The target is bacterial D,D-heptose 1,7-bisphosphate phosphatase.

Target sequence: MRGINKLIILDRDGVINEDSDNFIRSVAEWIPIPGSIEAMARLYHAGYTLAVATNQSGIARGYYSVEELDAMHAKLRGLLAAHGAEIALIAYCPHLGEAQCACRKPKPGMMFDIAQQLGADVTQAVVVGDSLRDWQAAAAAGAGYVQVRTGKGERTLADGRLPADIPVFDNLAHYVDSLL

Starting minibinder sequence: SRHRRRALRLGRLYAELNREFEALNPGKRVSRIELSPSDRDVQVVHFGSGLVMEFFLPQMIKTVRMLERERRARQ

Structure prediction before any mutation:
């Protein structure tokens, strides 16, 4: 069995694909960050289980449909499949921040639910994120956390609210180089 | 078609496994299950909370079967 205690939970926007302050609204706007697909494939082949936890309030805002989001994730899965790699599950929260749901980061709900579905100990998982909410969700779940500079990462570091001891990497590929 | 029948069979299997999940986790009710229109190996599960999960069925079926075996071995 692929190592259930070797779980990496990735943020989507700013870690896997280029981020946008105006939402990623279509498959054409979903563009991989150079090196991210290859890095994910390296993790998979090293025996890691991959999952994604992403806030997708564009659904609640009416900016794109569940079907368009499904098509973006099929593009992602297709790129990984070309490298012989898989994502076990993608969790997303469609809510606005005002909805007071349990799943939207910085709440840890998606981290717990992903780990439960995979039979993993969430405290052995590592979350890779680009924003304060990613760290807050990981910390609340008791998971490890790694920060990237891509996406909102430089903005998040400049804000100064991350703990000083958080590992920081230029991008997902840089993290994976350090790990493997 | 043969591909459609395979996808429906996988979806039924996963629905059975999701009932196990609900029994173990009261309050995390599945509200809707659908097959991905873009990827026939993917099941999209909408939870009562509004959370959505896209499961890659081949890998998830293996995971759930392993967890079921471990649970039975402890009884």
């Amino acid at each position: 069995m692929r190592g259930i205690n070797k779980l990496i939970i990735l943020d989507r926007d700013g870690v896997i694909n280029e981020d946008s302050d105006n939402f990623i609204r279509s498959v054409a706007e979903w563009i991989p960050i150079p090196g991210s697909i290859e890095a994910m494939a390296r993790l998979y082949h090293a025996g890691y289980t991959l999952a994604v936890a992403t806030n997708q309030s564009g659904i609640a805002r009416g900016y794109y449909s569940v079907e368009e989001l499904d098509a973006m994730h099929a593009k992602l899965r297709g790129l990984l499949a070309a490298h012989g790699a898989e994502i076990a599950l993608i969790a997303y929260c469609p809510h606005l921040g005002e909805a007071q749901c349990a799943c939207r980061k910085p709440k840890p709900g998606m981290m717990f639910d992903i780990a439960q579905q995979l039979g993993a100990d969430v405290t052995q998982a590592v979350v890779v994120g680009d924003s304060l909410r990613d760290w807050q969700a990981a910390a609340a779940a008791g998971a490890g956390y790694v920060q990237v500079r891509t996406g909102k990462g430089e903005r998040t570091l400049a804000d100064g609210r991350l703990p000083a001891d958080i590992p920081v990497f230029d991008n997902l590929a840089h993290y994976v180089d350090s790990l493997l | 078609s043969r591909h459609r029948r395979r996808a429906l069979r996988l979806g039924r299997l996963y629905a059975e496994l999701n009932r196990e999940f609900e029994a173990l986790n009261p309050g995390k009710r599945v509200s809707r299950i659908e097959l991905s229109p873009s990827d026939r190996d993917v099941q999209v599960v909408h939870f009562g909370s509004g959370l959505v999960m896209e499961f890659f069925l081949p890998q998830m079926i293996k995971t759930v079967r392993m967890l079921e075996r471990e649970r039975r071995a402890r009884q």

Every structure and binding outcome here is a computational prediction, not a measurement.

Would a mutant with M to N at position 53 and F to Q at position 55 bind better or worse than the starting design, our reference until something beats it? Far worse, the prediction says, with no reliable bound arrangement. In the reference, both residues sit on binder strand 3 and rest against target L89 and Q117, while M53 also reaches target A91, D113 and I114. Trading flexible, greasy methionine for a short amide probably leaves that partly nonpolar patch poorly covered, though the two swaps cannot be separated.

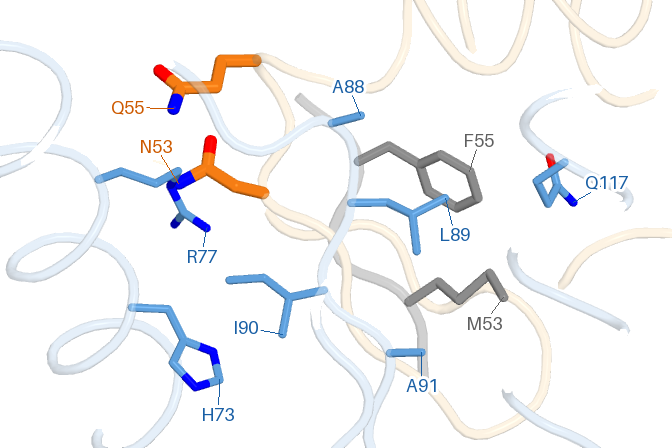
The swaps M to N at 53 and F to Q at 55 are overlaid on the reference pose, with old side chains gray, new ones orange, and target residues including L89, A91, I114 and Q117 blue. Here and below, any dashes link polar atoms that lie close in one sampled model; the text counts only contacts that most of the models share.

Is a mutant with G to L at position 50 and F to V at position 56 expected to keep, gain or lose binding? It is likely to lose a great deal, and no convincing complex emerges. On strand 3, binder G50 only brushes target P94 and H95, while binder F56 lies against target E86 and A88 and pairs backbones with A88. Leucine may crowd the start of the strand or restrict a shape that glycine allows, but valine could contribute too.

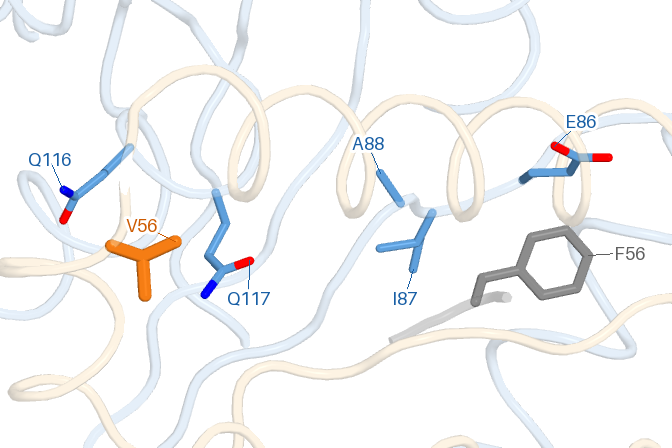
F to V at 56 is overlaid on the reference pose beside target E86, I87 and A88.

Would you expect S to Y at position 49 and E to Y at position 54 to loosen the binder's hold? Yes, the predicted hold loosens sharply, leaving its placement uncertain. Binder loop residue S49 has a backbone hydrogen bond with target H95. On strand 3, binder E54 hydrogen-bonds to target H73, nestles against H73 and Y92, and pairs backbones with I90. A tyrosine ring may be too bulky for either spot.

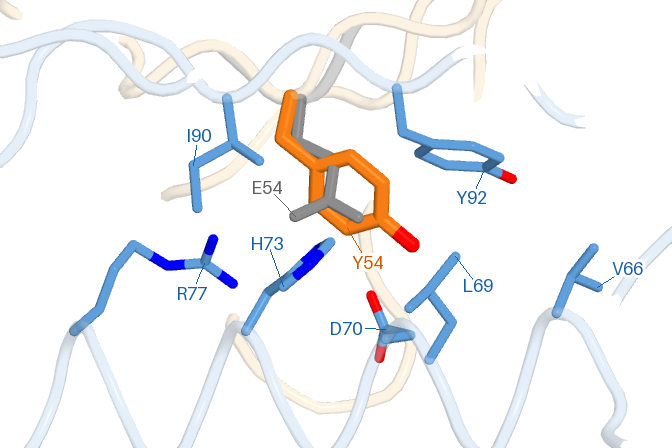
E to Y at 54 is shown among target D70, H73, I90 and Y92.

Where does a mutant with F to R at position 55 and Q to V at position 59 land relative to the reference? On par in the prediction, so the reference stays. Binder R55 keeps phenylalanine's contact with target L89 and hydrogen-bonds to target Q117, plausibly because arginine has a long carbon stem and a polar tip. On helix 2, binder V59 meets target A88 as glutamine does. Elsewhere, the hydrogen bond from binder N25 to target Q116 disappears.

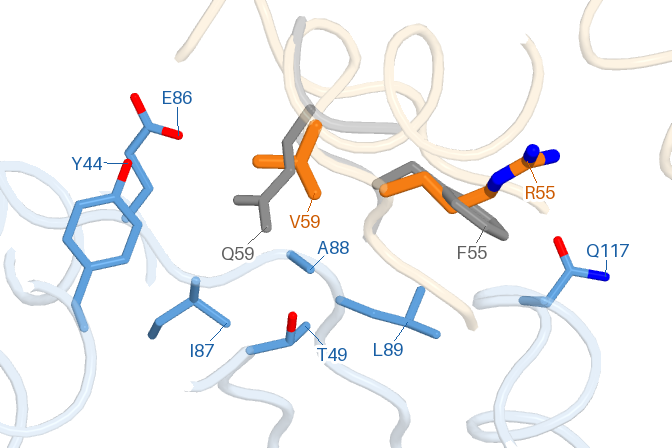
F to R at 55 and Q to V at 59 appear with target A88, L89 and Q117.

How would you characterise the outcome of S to I at position 49 and L to N at position 67? Severely impaired binding is predicted, without a dependable pose. The swaps alter the binder loop that hydrogen-bonds to target H95 and the helix 2 leucine that leans on target G119. Branched isoleucine may fit the loop poorly, or asparagine may give up useful nonpolar contact.

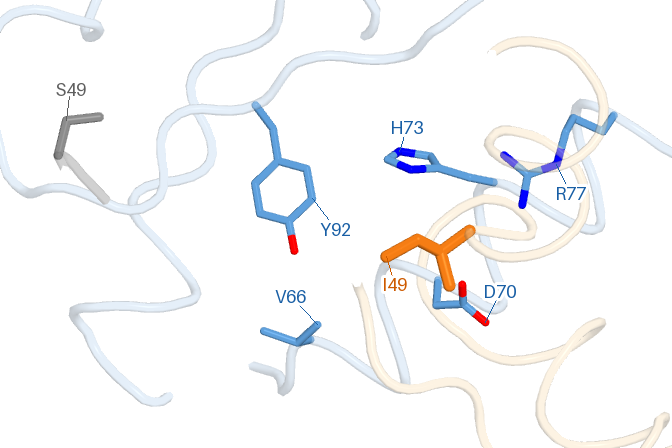
S to I at 49 is overlaid on the reference pose, with target V66, D70, H73 and Y92 drawn.

Do N to S at position 25 and E to Y at position 34 leave the target bound more firmly? No, about as firmly, according to the model, and neither swap is kept. The binder's loop residue 25 shifts its hydrogen bond from target Q116 to neighbouring Q117, which looks like an even trade. Binder position 34, on strand 1, only grazes target V66 with either side chain.

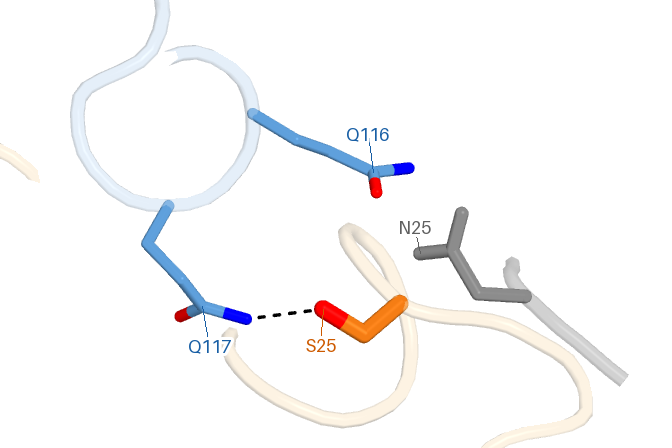
N to S at 25 is shown beside target Q116 and Q117.

Would a mutant with L to H at position 51 and T to N at position 63 bind better or worse? Worse than the reference, as computed. On strand 3, binder L51 covers target C103, M110 and D113. Histidine keeps C103 and hydrogen-bonds to D113, but lets go of M110. On helix 2, binder position 63 exchanges contact with target L118 for contact with Q117 and a hydrogen bond to its backbone. The new polar bonds may not repay the lost nonpolar packing, although other contacts shift as well.

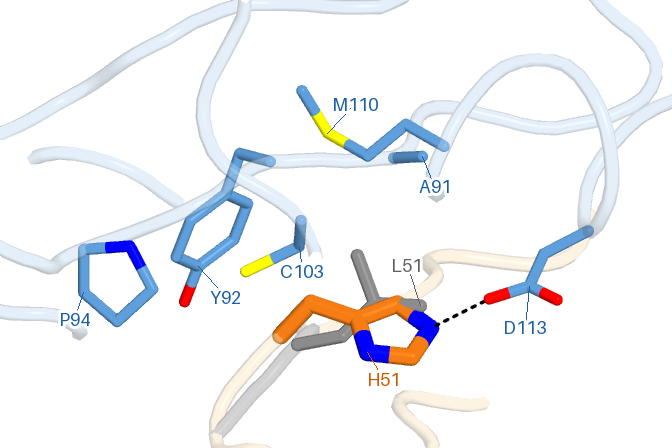
L to H at 51 is shown with target C103, M110 and D113.

Should V to D at position 42 and M to T at position 60 keep, gain or lose binding? The mutant is predicted to lose heavily and cannot be placed with confidence. Binder V42, on strand 2, rests against target R77, and binder M60, on helix 2, spans target A88, Q117 and L118. Aspartate near arginine sounds attractive, but both swaps remove nonpolar surface, which may cost more than a charge pair could return.

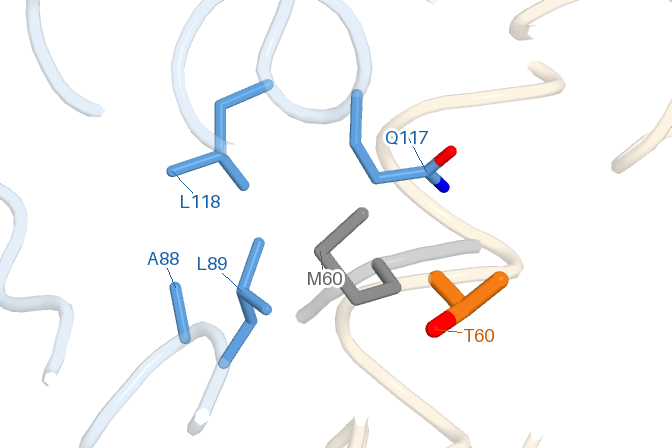
M to T at 60 appears near target A88, L89, Q117 and L118.

Would you expect S to W at position 38 and G to T at position 50 to loosen the hold? Yes, the modelled hold loosens. Binder loop residue S38 hydrogen-bonds to target D70 through both backbone and side chain. Tryptophan drops those bonds, instead bonding to the backbone of target E67 and lying across D70, A71 and A74, while binder P37 slips off D70. Binder T50 gains packing and a backbone hydrogen bond with target H95. The loop's original fit around D70 may be worth more than these additions, or position 50 may prefer glycine.

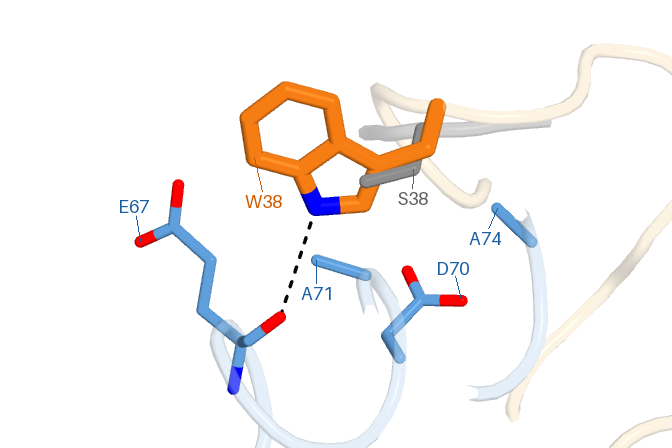
S to W at 38 is shown with target E67, D70, A71 and A74.

Where does a mutant with V to I at position 44 and F to T at position 56 land? Above the reference in predicted binding, so it becomes the new reference. On strand 2, binder I44 settles against target D70, which the shorter valine hardly reaches. Binder T56, however, loses phenylalanine's packing on target E86 and A88 and the backbone pairing with A88. Among other shifts, binder Q59 gains contact with target L118, and binder T63 bonds to the backbone of target Q117. These gains may outweigh the losses, but neither swap can take sole credit.

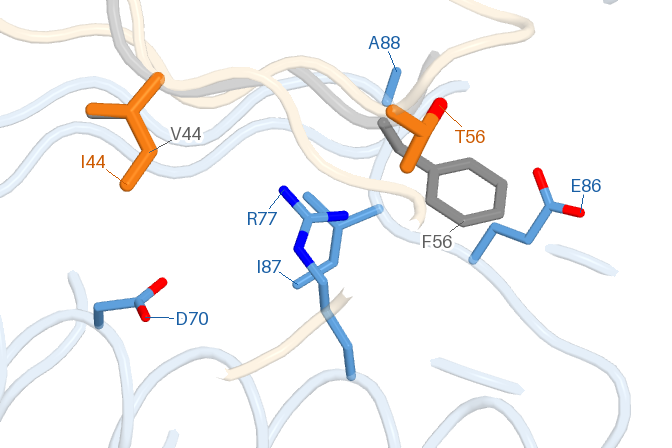
V to I at 44 and F to T at 56 appear with target D70, R77, E86 and A88.

How would you characterise M to D at position 53 together with F to L at position 55? Predicted binding is badly impaired, with no trustworthy complex. Leucine keeps binder position 55 nonpolar beside target L89, but aspartate puts a negative charge where binder M53 meets target L89, A91, I114 and the acidic D113. Burying that charge seems the likelier problem, echoing the earlier mutant with asparagine there.

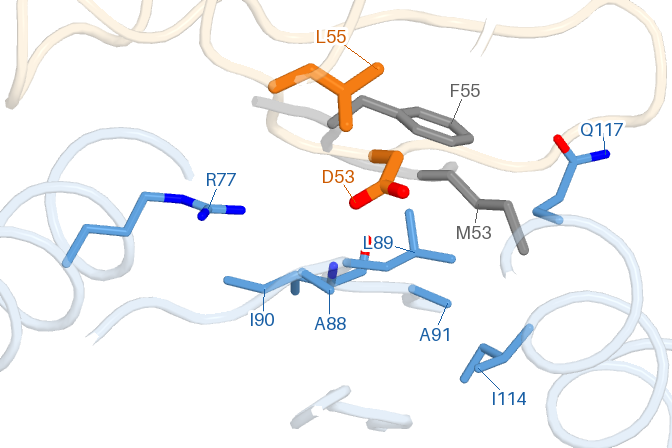
M to D at 53 and F to L at 55 are overlaid on the reference pose near target L89, A91, I114 and Q117.

Do N to Q at position 18 and D to F at position 39 leave the target bound more firmly? Yes, more firmly in the prediction, and both swaps join the reference. Binder loop residue D39 only skims target A74 and R77, whereas phenylalanine lies against A74, R77 and G78. Small alanine and glycine plausibly leave a flat shelf on this target helix for a ring. Binder position 18, on helix 1, has no consistent target contact before or after, though an indirect effect is possible. The gain comes despite a lost salt bridge between binder K28 and target D113.

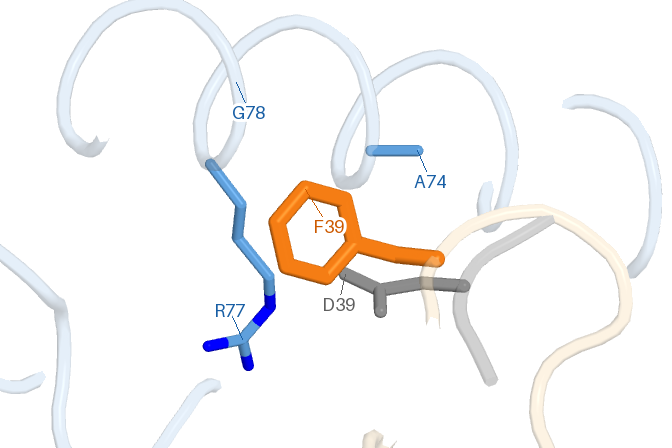
D to F at 39 is shown beside target A74, R77 and G78.

Would a mutant with F to K at position 21 and T to F at position 56 bind better or worse? Better, the model says, making it the new reference. The restored binder F56 recovers its packing on target E86 and A88 and its backbone pairing with A88, suggesting that the earlier gain comes in spite of threonine. Binder position 21, on helix 1, makes only glancing contact either way, but Y14 and Q18 on that helix now hydrogen-bond to target Q117. Either region could contribute.

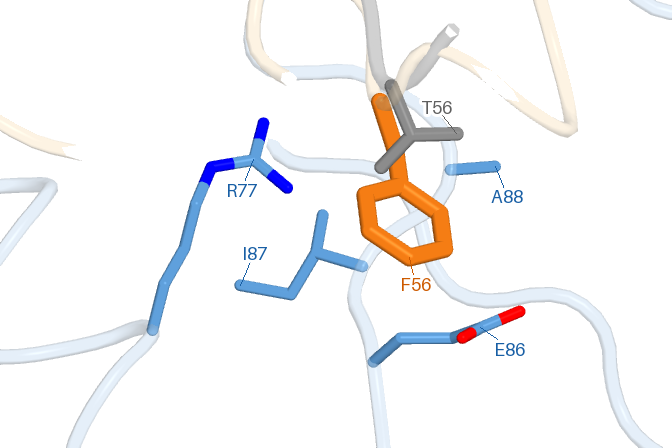
T to F at 56 is shown with target R77, E86, I87 and A88.

Is a mutant with Y to N at position 14 and E to Q at position 54 expected to keep, gain or lose binding? It is expected to lose a lot. Binder N14 gives up tyrosine's packing and hydrogen bond with target Q117. Binder Q54 looks helpful locally, replacing a like-charge approach to target D70 with a hydrogen bond while still bonding to target H73. Yet binder S38 loses its backbone bond to D70. The missing tyrosine, a disturbed network around D70, or both could explain the drop.

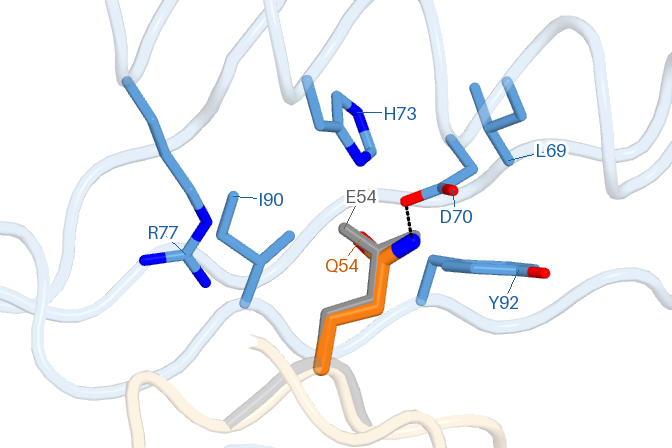
E to Q at 54 appears among target D70, H73, R77, I90 and Y92.

Would you expect I to H at position 44 and E to K at position 54 to loosen the hold? Yes, it is predicted to loosen greatly. Binder H44 replaces isoleucine's packing on target D70 with hydrogen bonds to D70 and Y92, and binder K54 turns the like-charge pairing with D70 into a salt bridge. These attractive contacts do not explain the result. One clue is that binder S38 loses its hydrogen bonds to D70, so the newcomers may be displacing a better partner.

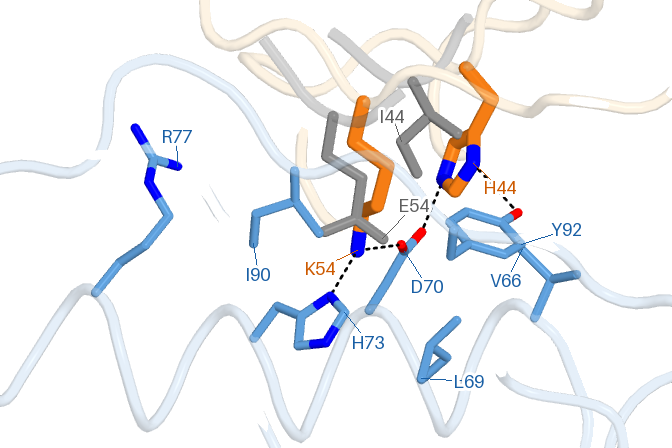
I to H at 44 and E to K at 54 are shown with target D70, H73, I90 and Y92.

Where does a mutant with F to G at position 39 and M to R at position 66 land? Far below the reference in computed binding. Without the ring that covers target A74 and R77, binder G39 only brushes target D70 and A74. On helix 2, binder M66 rests on target G119, whereas arginine merely grazes target R2. Lost packing at either site is a plausible cause, and glycine may also make the loop floppier.

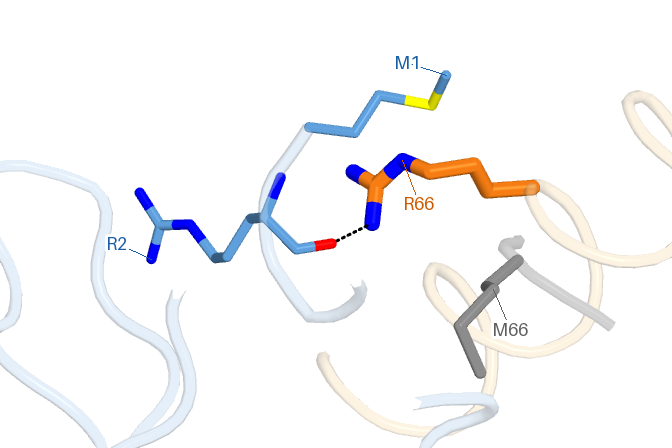
M to R at 66 is shown near target M1 and R2, with the old binder overlaid on the new pose.

The best design overall carries V to I at position 44, N to Q at position 18, D to F at position 39 and F to K at position 21, with position 56 back to phenylalanine. It is predicted to bind far better than the starting design, through a confidently modelled interface.

Final sequence: SRHRRRALRLGRLYAELQREKEALNPGKRVSRIELSPSFRDVQIVHFGSGLVMEFFLPQMIKTVRMLERERRARQ

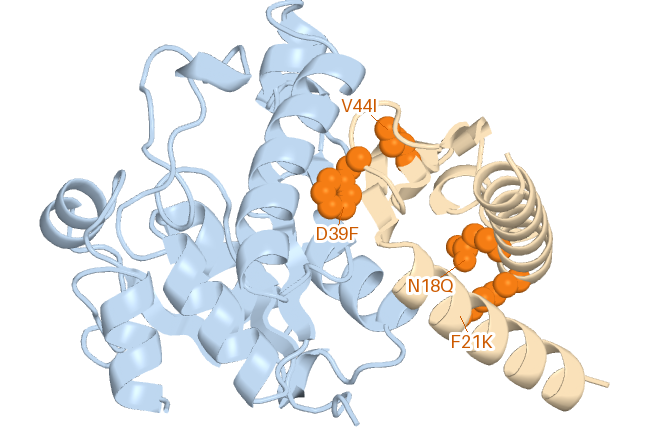
The whole final complex shows the target in pale blue and the binder in pale orange, with side chains that differ from the start as orange spheres.

So what does this target want? Because the swaps come in pairs, preferences at single positions are inferences. The predictions favor a binder strand whose positions 52, 54 and 56 pair backbones with target Y92, I90 and A88. Along it, they favor nonpolar L51 and M53 over the target patch around L89, A91, M110 and I114, and an aromatic ring at 56. Binder position 55 appears to accept phenylalanine or arginine, both of which reach target L89.

Against the target helix running through D70 and R77, the predictions favor small hydrogen-bonding serines at binder positions 36 and 38, phenylalanine at 39, and branched nonpolar residues at 42 and 44. On the other flank, they favor binder Y14, Q18 and T63 as hydrogen-bond partners for target Q117, with binder M66 against target G119.

They disfavor mutants that put short polar or charged residues at binder positions 42, 53 or 60, add bulk at 38, 49 or 50, or remove the rings at 14 or 39. Every mutant replacing binder E54 also fares far worse, despite that glutamate's closeness to acidic target D70. In these models, a new hydrogen bond or salt bridge is worth judging by the contacts it displaces.